Biochemist: The target is the bacterial probable transcriptional regulatory protein cce_0894: MAGHSKWANIKRQKERVDAKKGKTFAQLSRAIIVAAKHGIPDPAGNFQLRTAIEKAKAAGIPNDNIERAIAKGAGTYENDDTVYEEIRYEGYGVGGVAILIEAFTDNRNRTAADLRSAFNKNGGNLGETGCVSWMFEQKGVVRIEGNIDENALLEASMEGEADSYELYEEDDDQAAEVFTEMTNLDTLSQTLNDKNFNVTEVELRWIPNNLIYIENDEQAKSIIKLIEALESLDDVQNVTTNFEMADELMLLTVES

The starting nanobody is: QVQLVESGGGLVQAGGSLRLSCAASGSYSGVLATGWYRQAPGKQRELVAAINTEDMTEYADSVKGRFTISRDNAKNTVYLQMNSLKPGDTAVYYCNLKLDDGVFVIHYWGQGTQVTVSS

Modelled complex:
């Protein structure tokens, strides 16, 4: 198994944008609905759902609302006629940066209008579905935290048929992300859990095949503003891009 | 069902050329792109080249300027012209078809063809 850190830069830059602006109550509640729809509607048997619940609780969402969101995703809550639809939108920012948007919406027309407005105001174009998604790979990602023995992680990752892993240090603790094909995600997460790793997050993530390096200050500002505008929309669950820039430029652009 | 059949691999001297072909057959819809990936022993499978339905192309940095992807829609065939081959290009090359099924991007793979570049 070859370890490689190309995904670390994407995560680091995403975290800096996210630190500037948090998720809305609607986005967090909808993340629970999506996770419950795609798996067992019990956090004990569904790591994606457990992750969504933990984020919602950290943001102060009441337990009653969380339980209703789980029931909605499982199809057992019938006091609400709202029907949510998962839609992928795609477009370009300045510099030809590919932008991939995962939406969960009850109104396609509102979502499309809001997205088009955000792109137009920030120098981009909302495109047709499929225009940039071919430039990305969907991967399964399992996050583990705690004191990690790299030799044990390598062995468990090979047994779980992972593609790669990456180690991080967070203060005095370690964390890792283990990458696999999306159809192998449940198997990998089970293997790591059975080996007593502290699995804290299980997700599907879009990983770009290639990165576009941005050096221009005005392009960097436009791209960051576009991402912030898109991520502020209640209908939007996640925004993924294929850009990279120097750490110094990213810090100046996000903090300005 | 989708079947992808590769041909054109083999042994070649450094600096030489090869042309890979991949014919697609079967019943499928929602095509996003087709292309080539490669996997050397002990390494991850990596994108080499892709071409979408609008003939936009993407190449790995390591092959830009040396490899050219093209397609023939009449034959449902994608080609990879590989020039100026290096020993580092030695790998199993896989044909890939990307489909959008409305929720996920689904990959279909050929069985692979070995390319070996001797120094």
């Amino acid at each position: 198994m070859a370890g490689h850190s190309k995904w670390a830069n994407i995560k680091r830059q995403k975290e800096r944008v996210d630190a500037k602006k948090g998720k809305t109550f609607a986005q967090l509640s909808r993340a629970i609905i999506v996770a419950a729809k795609h798996g067992i509607p019990d956090p004990a048997g569904n790591f994606q759902l457990r992750t969504a619940i933990e984020k919602a609780k950290a943001a102060g969402i009441p337990n009653d609302n969380i339980e209703r969101a789980i029931a909605k995703g499982a199809g057992t809550y019938e006091n609400d006629d709202t029907v949510y639809e998962e839609i992928r939108y795609e477009g370009y920012g300045v510099g030809g940066v590919a932008i991939l948007i995962e939406a969960f919406t009850d109104n396609r027309n509102r979502t499309a209008a809001d997205l088009r407005s955000a792109f137009n105001k920030n120098g981009g174009n909302l495109g047709e579905t499929g225009c940039v998604s071919w430039m990305f790979e969907q991967k399964g990602v399992v996050r583990i935290e705690g004191n990690i023995d790299e030799n044990a992680l390598l062995e468990a990752s090979m047994e779980g048929e992972a593609d790669s892993y990456e180690l991080y240090e967070e203060d005095d603790d370690q964390a890792a992300e283990v990458f696999t094909e999306m159809t192998n995600l449940d198997t990998l997460s089970q293997t790591l859990n059975d080996k007593n790793f502290n699995v804290t997050e299980v997700e599907l993530r879009w990983i770009p095949n290639n990165l576009i390096y941005i050096e221009n200050d005005e392009q960097a500002k436009s791209i960051i503003k576009l991402i912030e505008a898109l991520e502020s929309l209640d209908d939007v669950q996640n925004v993924t891009t294929n850009f990279e820039m120097a750490d110094e430029l990213m810090l100046l652009t996000v903090e300005s | 069902q989708v079947q992808l059949v590769e041909s054109g691999g083999g042994l070649v001297q450094a600096g030489g050329s090869l042309r890979l072909s991949c014919a697609a057959s079967g019943s499928y819809s929602g095509v996003l792109a087709t292309g080539w990936y490669r996997q050397a022993p002990g390494k991850q499978r990596e994108l080499v080249a892709a071409i979408n339905t609008e003939d936009m192309t993407e190449y790995a940095d390591s092959v830009k300027g040396r490899f050219t992807i093209s397609r023939d829609n009449a034959k449902n065939t994608v080609y990879l012209q590989m020039n100026s081959l290096k020993p580092g290009d030695t790998a199993v090359y896989y044909c890939n078809l990307k489909l959008d099924d409305g929720v996920f991007v689904i990959h279909y793979w050929g069985q692979g063809t070995q390319v070996t570049v001797s120094s």

Structural biologist: Every structure and binding change here is a computational prediction, not a measurement.

Biochemist: Numbering sequentially along each chain, the first step is E58→Y in the binder's CDR2. The glutamate lies against target W134, M135 and N210 and hydrogen-bonds to N210. What happens?

Structural biologist: Predicted binding is much weaker, so the starting design remains the template, our best so far. The variant cannot be placed reliably on the target. Perhaps a bulky ring fits poorly where the flexible glutamate reaches its polar partner.

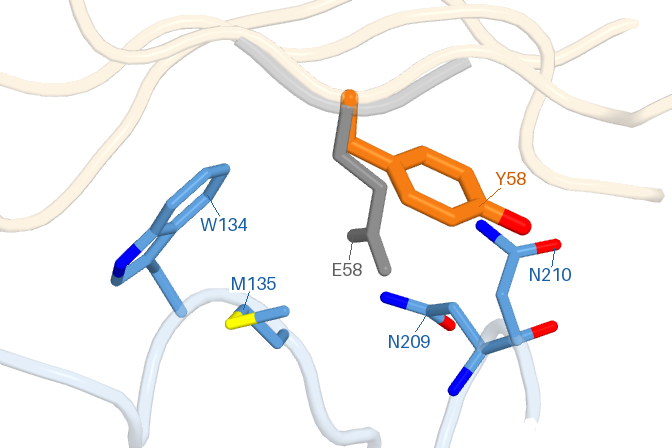
E58→Y is overlaid on the template's pose near target W134, M135 and N210, with the old side chain gray, the new one orange and target residues blue. Throughout, dashed lines are the polar contacts of just the one model drawn; some don't hold up in repeat predictions, and the text doesn't count them.

Biochemist: What about Y59→T + V103→P? In CDR2, Y59 hydrogen-bonds through its backbone to target N210; in CDR3, V103 only grazes target R88.

Structural biologist: Predicted binding is much stronger, and this becomes the template. T59 merely brushes N210, but P103 rests against target E86, and binder G102 gains a backbone hydrogen bond to R88. Proline may hold the loop in a favorable shape, though this step cannot separate the two mutations.

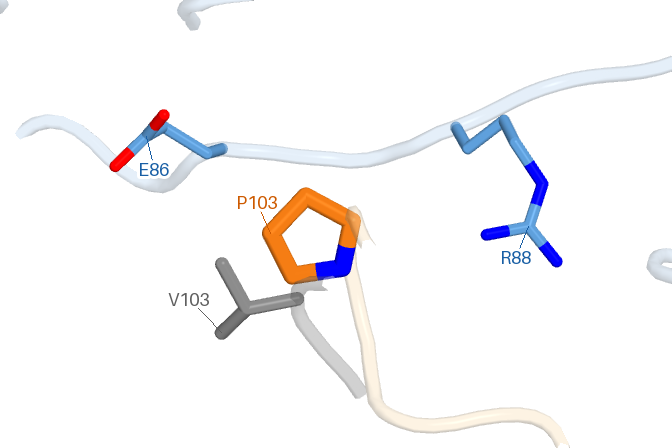
V103→P is shown beside target E86 and R88.

Biochemist: And T59→I, replacing that threonine in its light contact with target N210?

Structural biologist: Predicted binding is about the same, and T59 stays. Isoleucine hardly reaches N210 either, suggesting that this side chain contributes little.

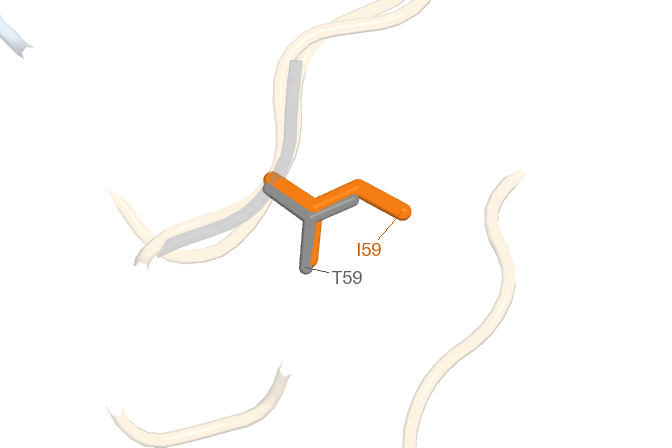
T59→I is shown with no target residue close enough to draw.

Biochemist: In CDR1, L32 skims target R88, G130, S133 and W134. What does L32→F do?

Structural biologist: It makes predicted binding far weaker, so leucine stays. The ring lies more closely against G130, S133 and W134. Those contacts don't explain the loss, although a rigid ring might crowd this spot.

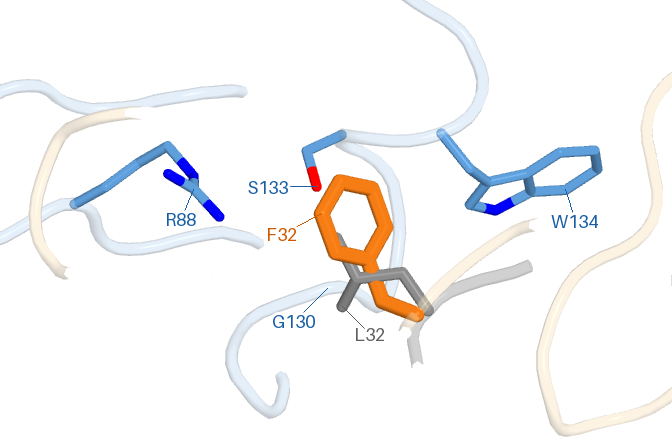
L32→F is shown with target R88, G130, S133 and W134.

Biochemist: Next is M56→I + T59→Y in CDR2. M56 rests on target W134, and T59 brushes target N210.

Structural biologist: There is little change in predicted binding, and neither is kept. I56 still meets W134, and Y59 recovers its backbone hydrogen bond to N210. That bond seems to matter little, unless the mutations offset each other.

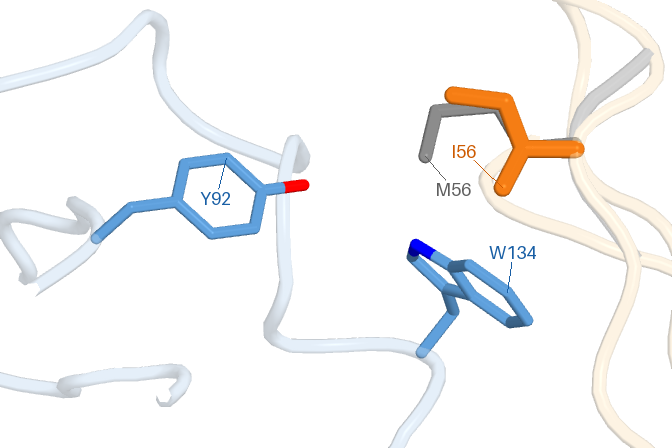
M56→I is shown near target Y92 and W134.

Biochemist: How about L32→F + N52→L? Binder L32 lightly touches target R88, G130, S133 and W134, while N52 in CDR2 sits against W134.

Structural biologist: Predicted binding is far weaker, and the template stands. No dependable pose emerges, so the new contacts are unknown. L32→F is already damaging alone, which leaves the effect of N52→L unclear.

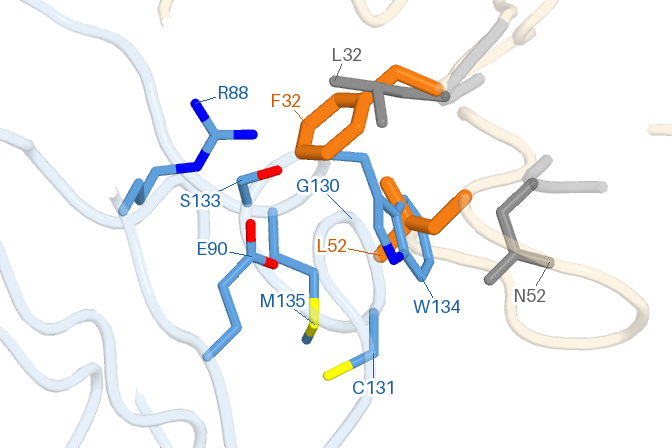
L32→F + N52→L is overlaid on the template's pose near target R88, G130, C131, S133 and W134.

Biochemist: A50 in CDR2 also sits against target W134. What comes of A50→Y?

Structural biologist: Much weaker predicted binding, so alanine stays. Tyrosine still contacts W134, and binder K98 gains a hydrogen bond to the backbone of target F136. The contacts alone don't account for the drop; possibly W134 needs the room that a methyl side chain leaves.

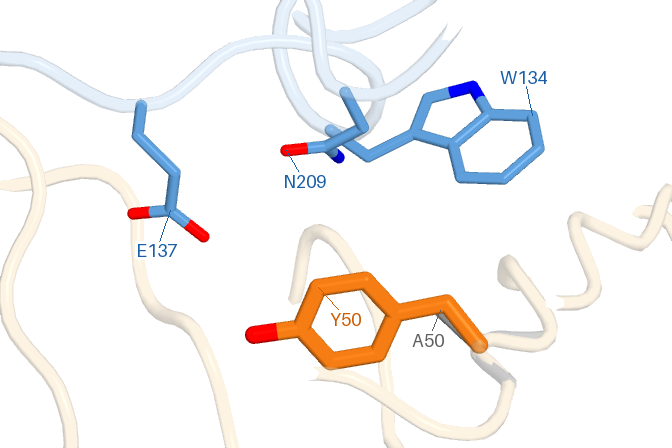
A50→Y is shown with target W134, E137 and N209.

Biochemist: In CDR3, F104 leans on target M182. What about F104→K?

Structural biologist: Predicted binding hardly moves, and the template is unchanged. Lysine also leans on M182, probably through its hydrocarbon stretch, so an aromatic ring appears dispensable for that contact.

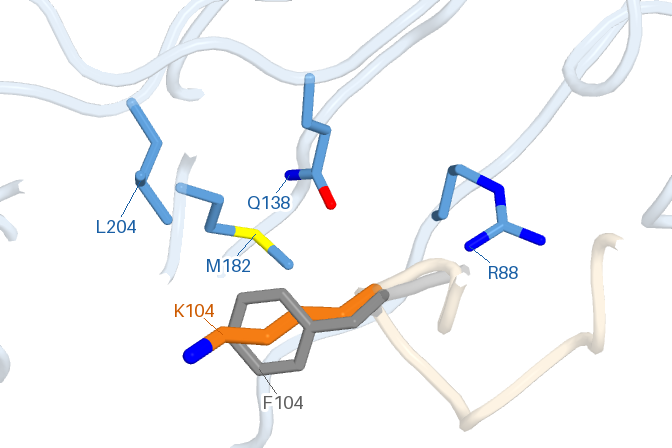
F104→K is shown among target R88, Q138, M182 and L204.

Biochemist: And N52→I, changing the binder's asparagine against target W134?

Structural biologist: Binding is predicted to be much weaker, so N52 remains. The variant has no trustworthy placement. A hydrophobic residue might seem a natural partner for tryptophan, but asparagine's polarity or shape may matter more here.

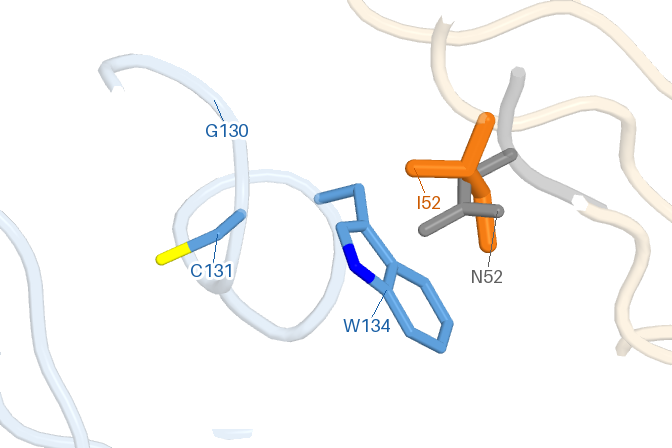
N52→I is shown with target G130, C131 and W134.

Biochemist: What does M56→L do to another binder residue touching target W134?

Structural biologist: It leaves predicted binding essentially unchanged, and methionine stays. Leucine preserves the W134 contact, which apparently doesn't depend on sulfur or an unbranched chain.

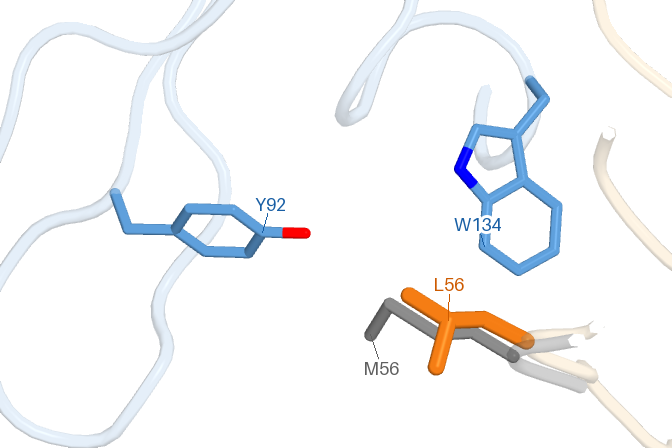
M56→L is shown beside target Y92 and W134.

Biochemist: Next is F104→H, replacing the CDR3 ring that rests on target M182.

Structural biologist: Predicted binding is stronger, and H104 enters the template. Histidine keeps the M182 contact while lying against target Q138 and hydrogen-bonding to it. Two hydrogen bonds disappear: binder Q44 to the backbone of target D163, and the backbone of binder V105 to Q138. A ring with polar nitrogens plausibly suits this partly polar patch well enough to compensate.

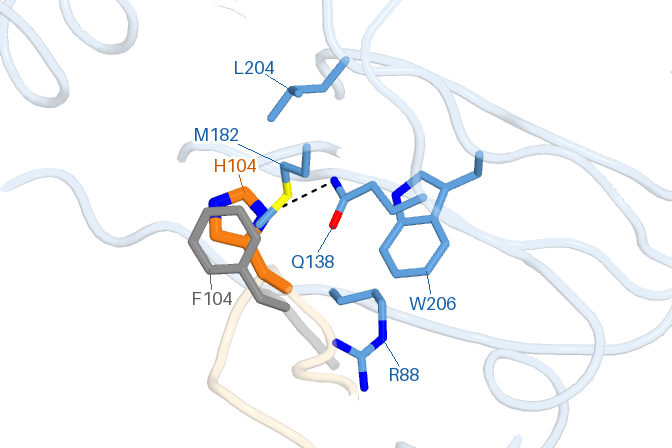
F104→H is shown among target R88, Q138, M182, L204 and W206.

Biochemist: Also in CDR3, D100 forms a salt bridge with target R88, and V105 contacts target W206. How does D100→N + V105→F fare?

Structural biologist: The pair gives far weaker predicted binding and is dropped. N100 hydrogen-bonds to R88, F105 meets target S133 and W206, and binder P103 gains a backbone hydrogen bond to R88. Binder H104 loses its packing against target Q138, and binder H107 its hydrogen bond to target E137. The missing charge, the added bulk or both could be responsible.

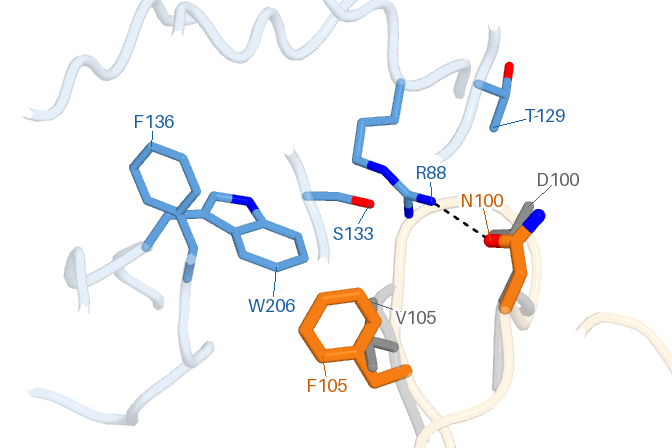
D100→N + V105→F is shown with target R88, S133, F136 and W206.

Biochemist: What about M56→Q, which makes that CDR2 neighbor of target W134 polar?

Structural biologist: Predicted binding is much as before, so M56 stays. Glutamine also lies against W134, and the backbone of binder P103 gains a hydrogen bond to target R88. Position 56 seems to accept various medium-sized side chains.

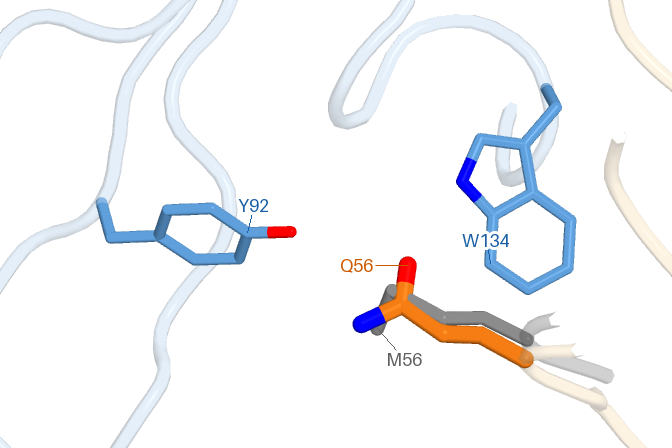
M56→Q is shown near target Y92 and W134.

Biochemist: And L32→F on the current template? The binder's leucine still grazes target R88, G130, S133 and W134.

Structural biologist: Predicted binding is weaker, and leucine is retained. F32 presses against G130, S133 and W134. Binder Q44 gains contact with target D163, and binder P103 a backbone hydrogen bond to R88. However, binder K98 loses its salt bridge to target E137 and its hydrogen bond to the W134 backbone, while binder H104 stops packing against target Q138. The larger ring may shift how the nanobody sits.

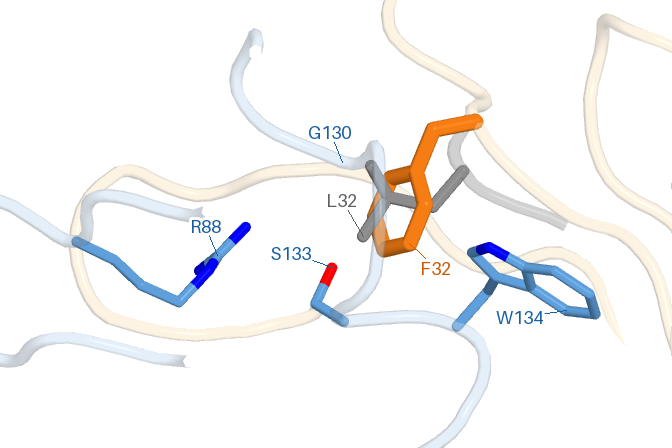
L32→F is shown beside target R88, G130, S133 and W134.

Biochemist: Next is E58→I + H104→F. Binder E58 contacts target W134, M135 and N210, and binder H104 contacts target Q138 and M182. They hydrogen-bond to N210 and Q138, respectively.

Structural biologist: Together they make predicted binding much weaker, and neither is kept. I58 retains W134 and M135 but loses N210, while F104 meets M182 and target L204 and loses Q138. Binder H107 also loses its hydrogen bond to target E137. Reversing the helpful F104→H probably explains part of this, and losing the N210 bond may add to it.

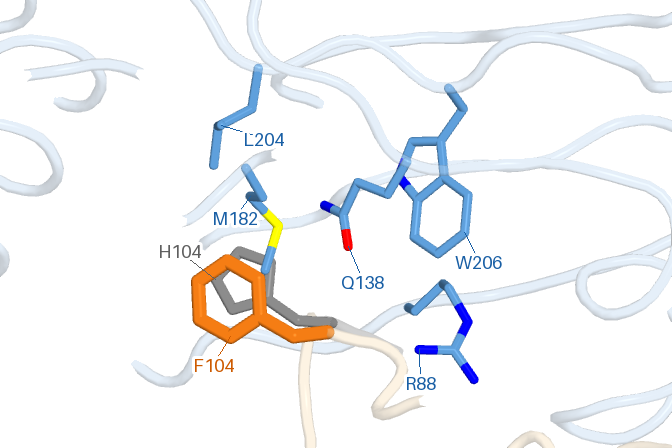
H104→F is shown with target R88, Q138, M182, L204 and W206.

Biochemist: What about K98→L + V105→W in CDR3? K98 has that salt bridge to target E137 and hydrogen bond to the backbone of target W134, and V105 rests on target W206.

Structural biologist: Predicted binding is far weaker, so the template holds. The pose is too uncertain to read contacts from. Leucine cannot make lysine's polar interactions, and tryptophan may be too large, but their effects can't be separated.

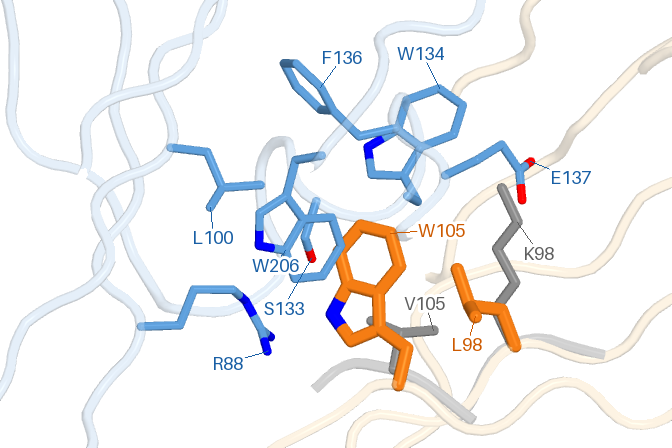
K98→L + V105→W is overlaid on the template's pose near target W134, F136, E137 and W206.

Biochemist: H107 in CDR3 hydrogen-bonds to target E137. What does H107→N do?

Structural biologist: It gives stronger predicted binding and joins the template. N107 only brushes E137, and binder K98 loses its hydrogen bond to the backbone of target W134. The contacts don't explain this gain.

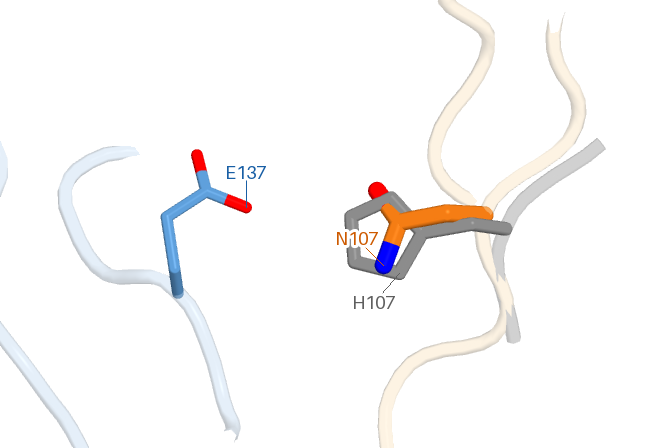
H107→N is shown beside target E137.

Biochemist: Which design is best overall?

Structural biologist: The one carrying Y59→T + V103→P + F104→H + H107→N, with a confidently modelled interface and much stronger predicted binding than the start: QVQLVESGGGLVQAGGSLRLSCAASGSYSGVLATGWYRQAPGKQRELVAAINTEDMTETADSVKGRFTISRDNAKNTVYLQMNSLKPGDTAVYYCNLKLDDGPHVINYWGQGTQVTVSS

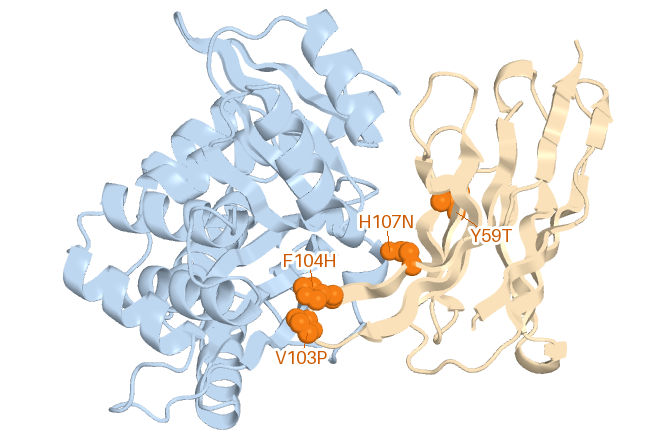
The whole final complex is shown with the target pale blue, the binder pale orange and side chains that differ from the start as orange spheres.

Biochemist: So what does this target want from a binder?

Structural biologist: The predictions favor surrounding target W134 with the binder's small A33 and A50, polar N52, a medium-sized residue at 56, and E58, which also hydrogen-bonds to target N210. Binder position 59 appears tolerant. From the framework, Y37 hydrogen-bonds to target E137, while Q44 and L47 rest against target S164 and N209, though no step varies them.

In CDR3, the favored design pairs K98 with target E137 and D100 with target R88. It places proline at 103 against target E86, a hydrogen-bonding histidine at 104 against target Q138 and M182, and valine at 105 against target W206, with asparagine preferred over histidine at 107.

The predictions argue against aromatic bulk at binder positions 32, 50 and 58, isoleucine at 52, and removing the charge at 98 or 100 while enlarging 105. Added contacts do not reliably strengthen predicted binding here; side chains that match the local space and polarity appear to do better.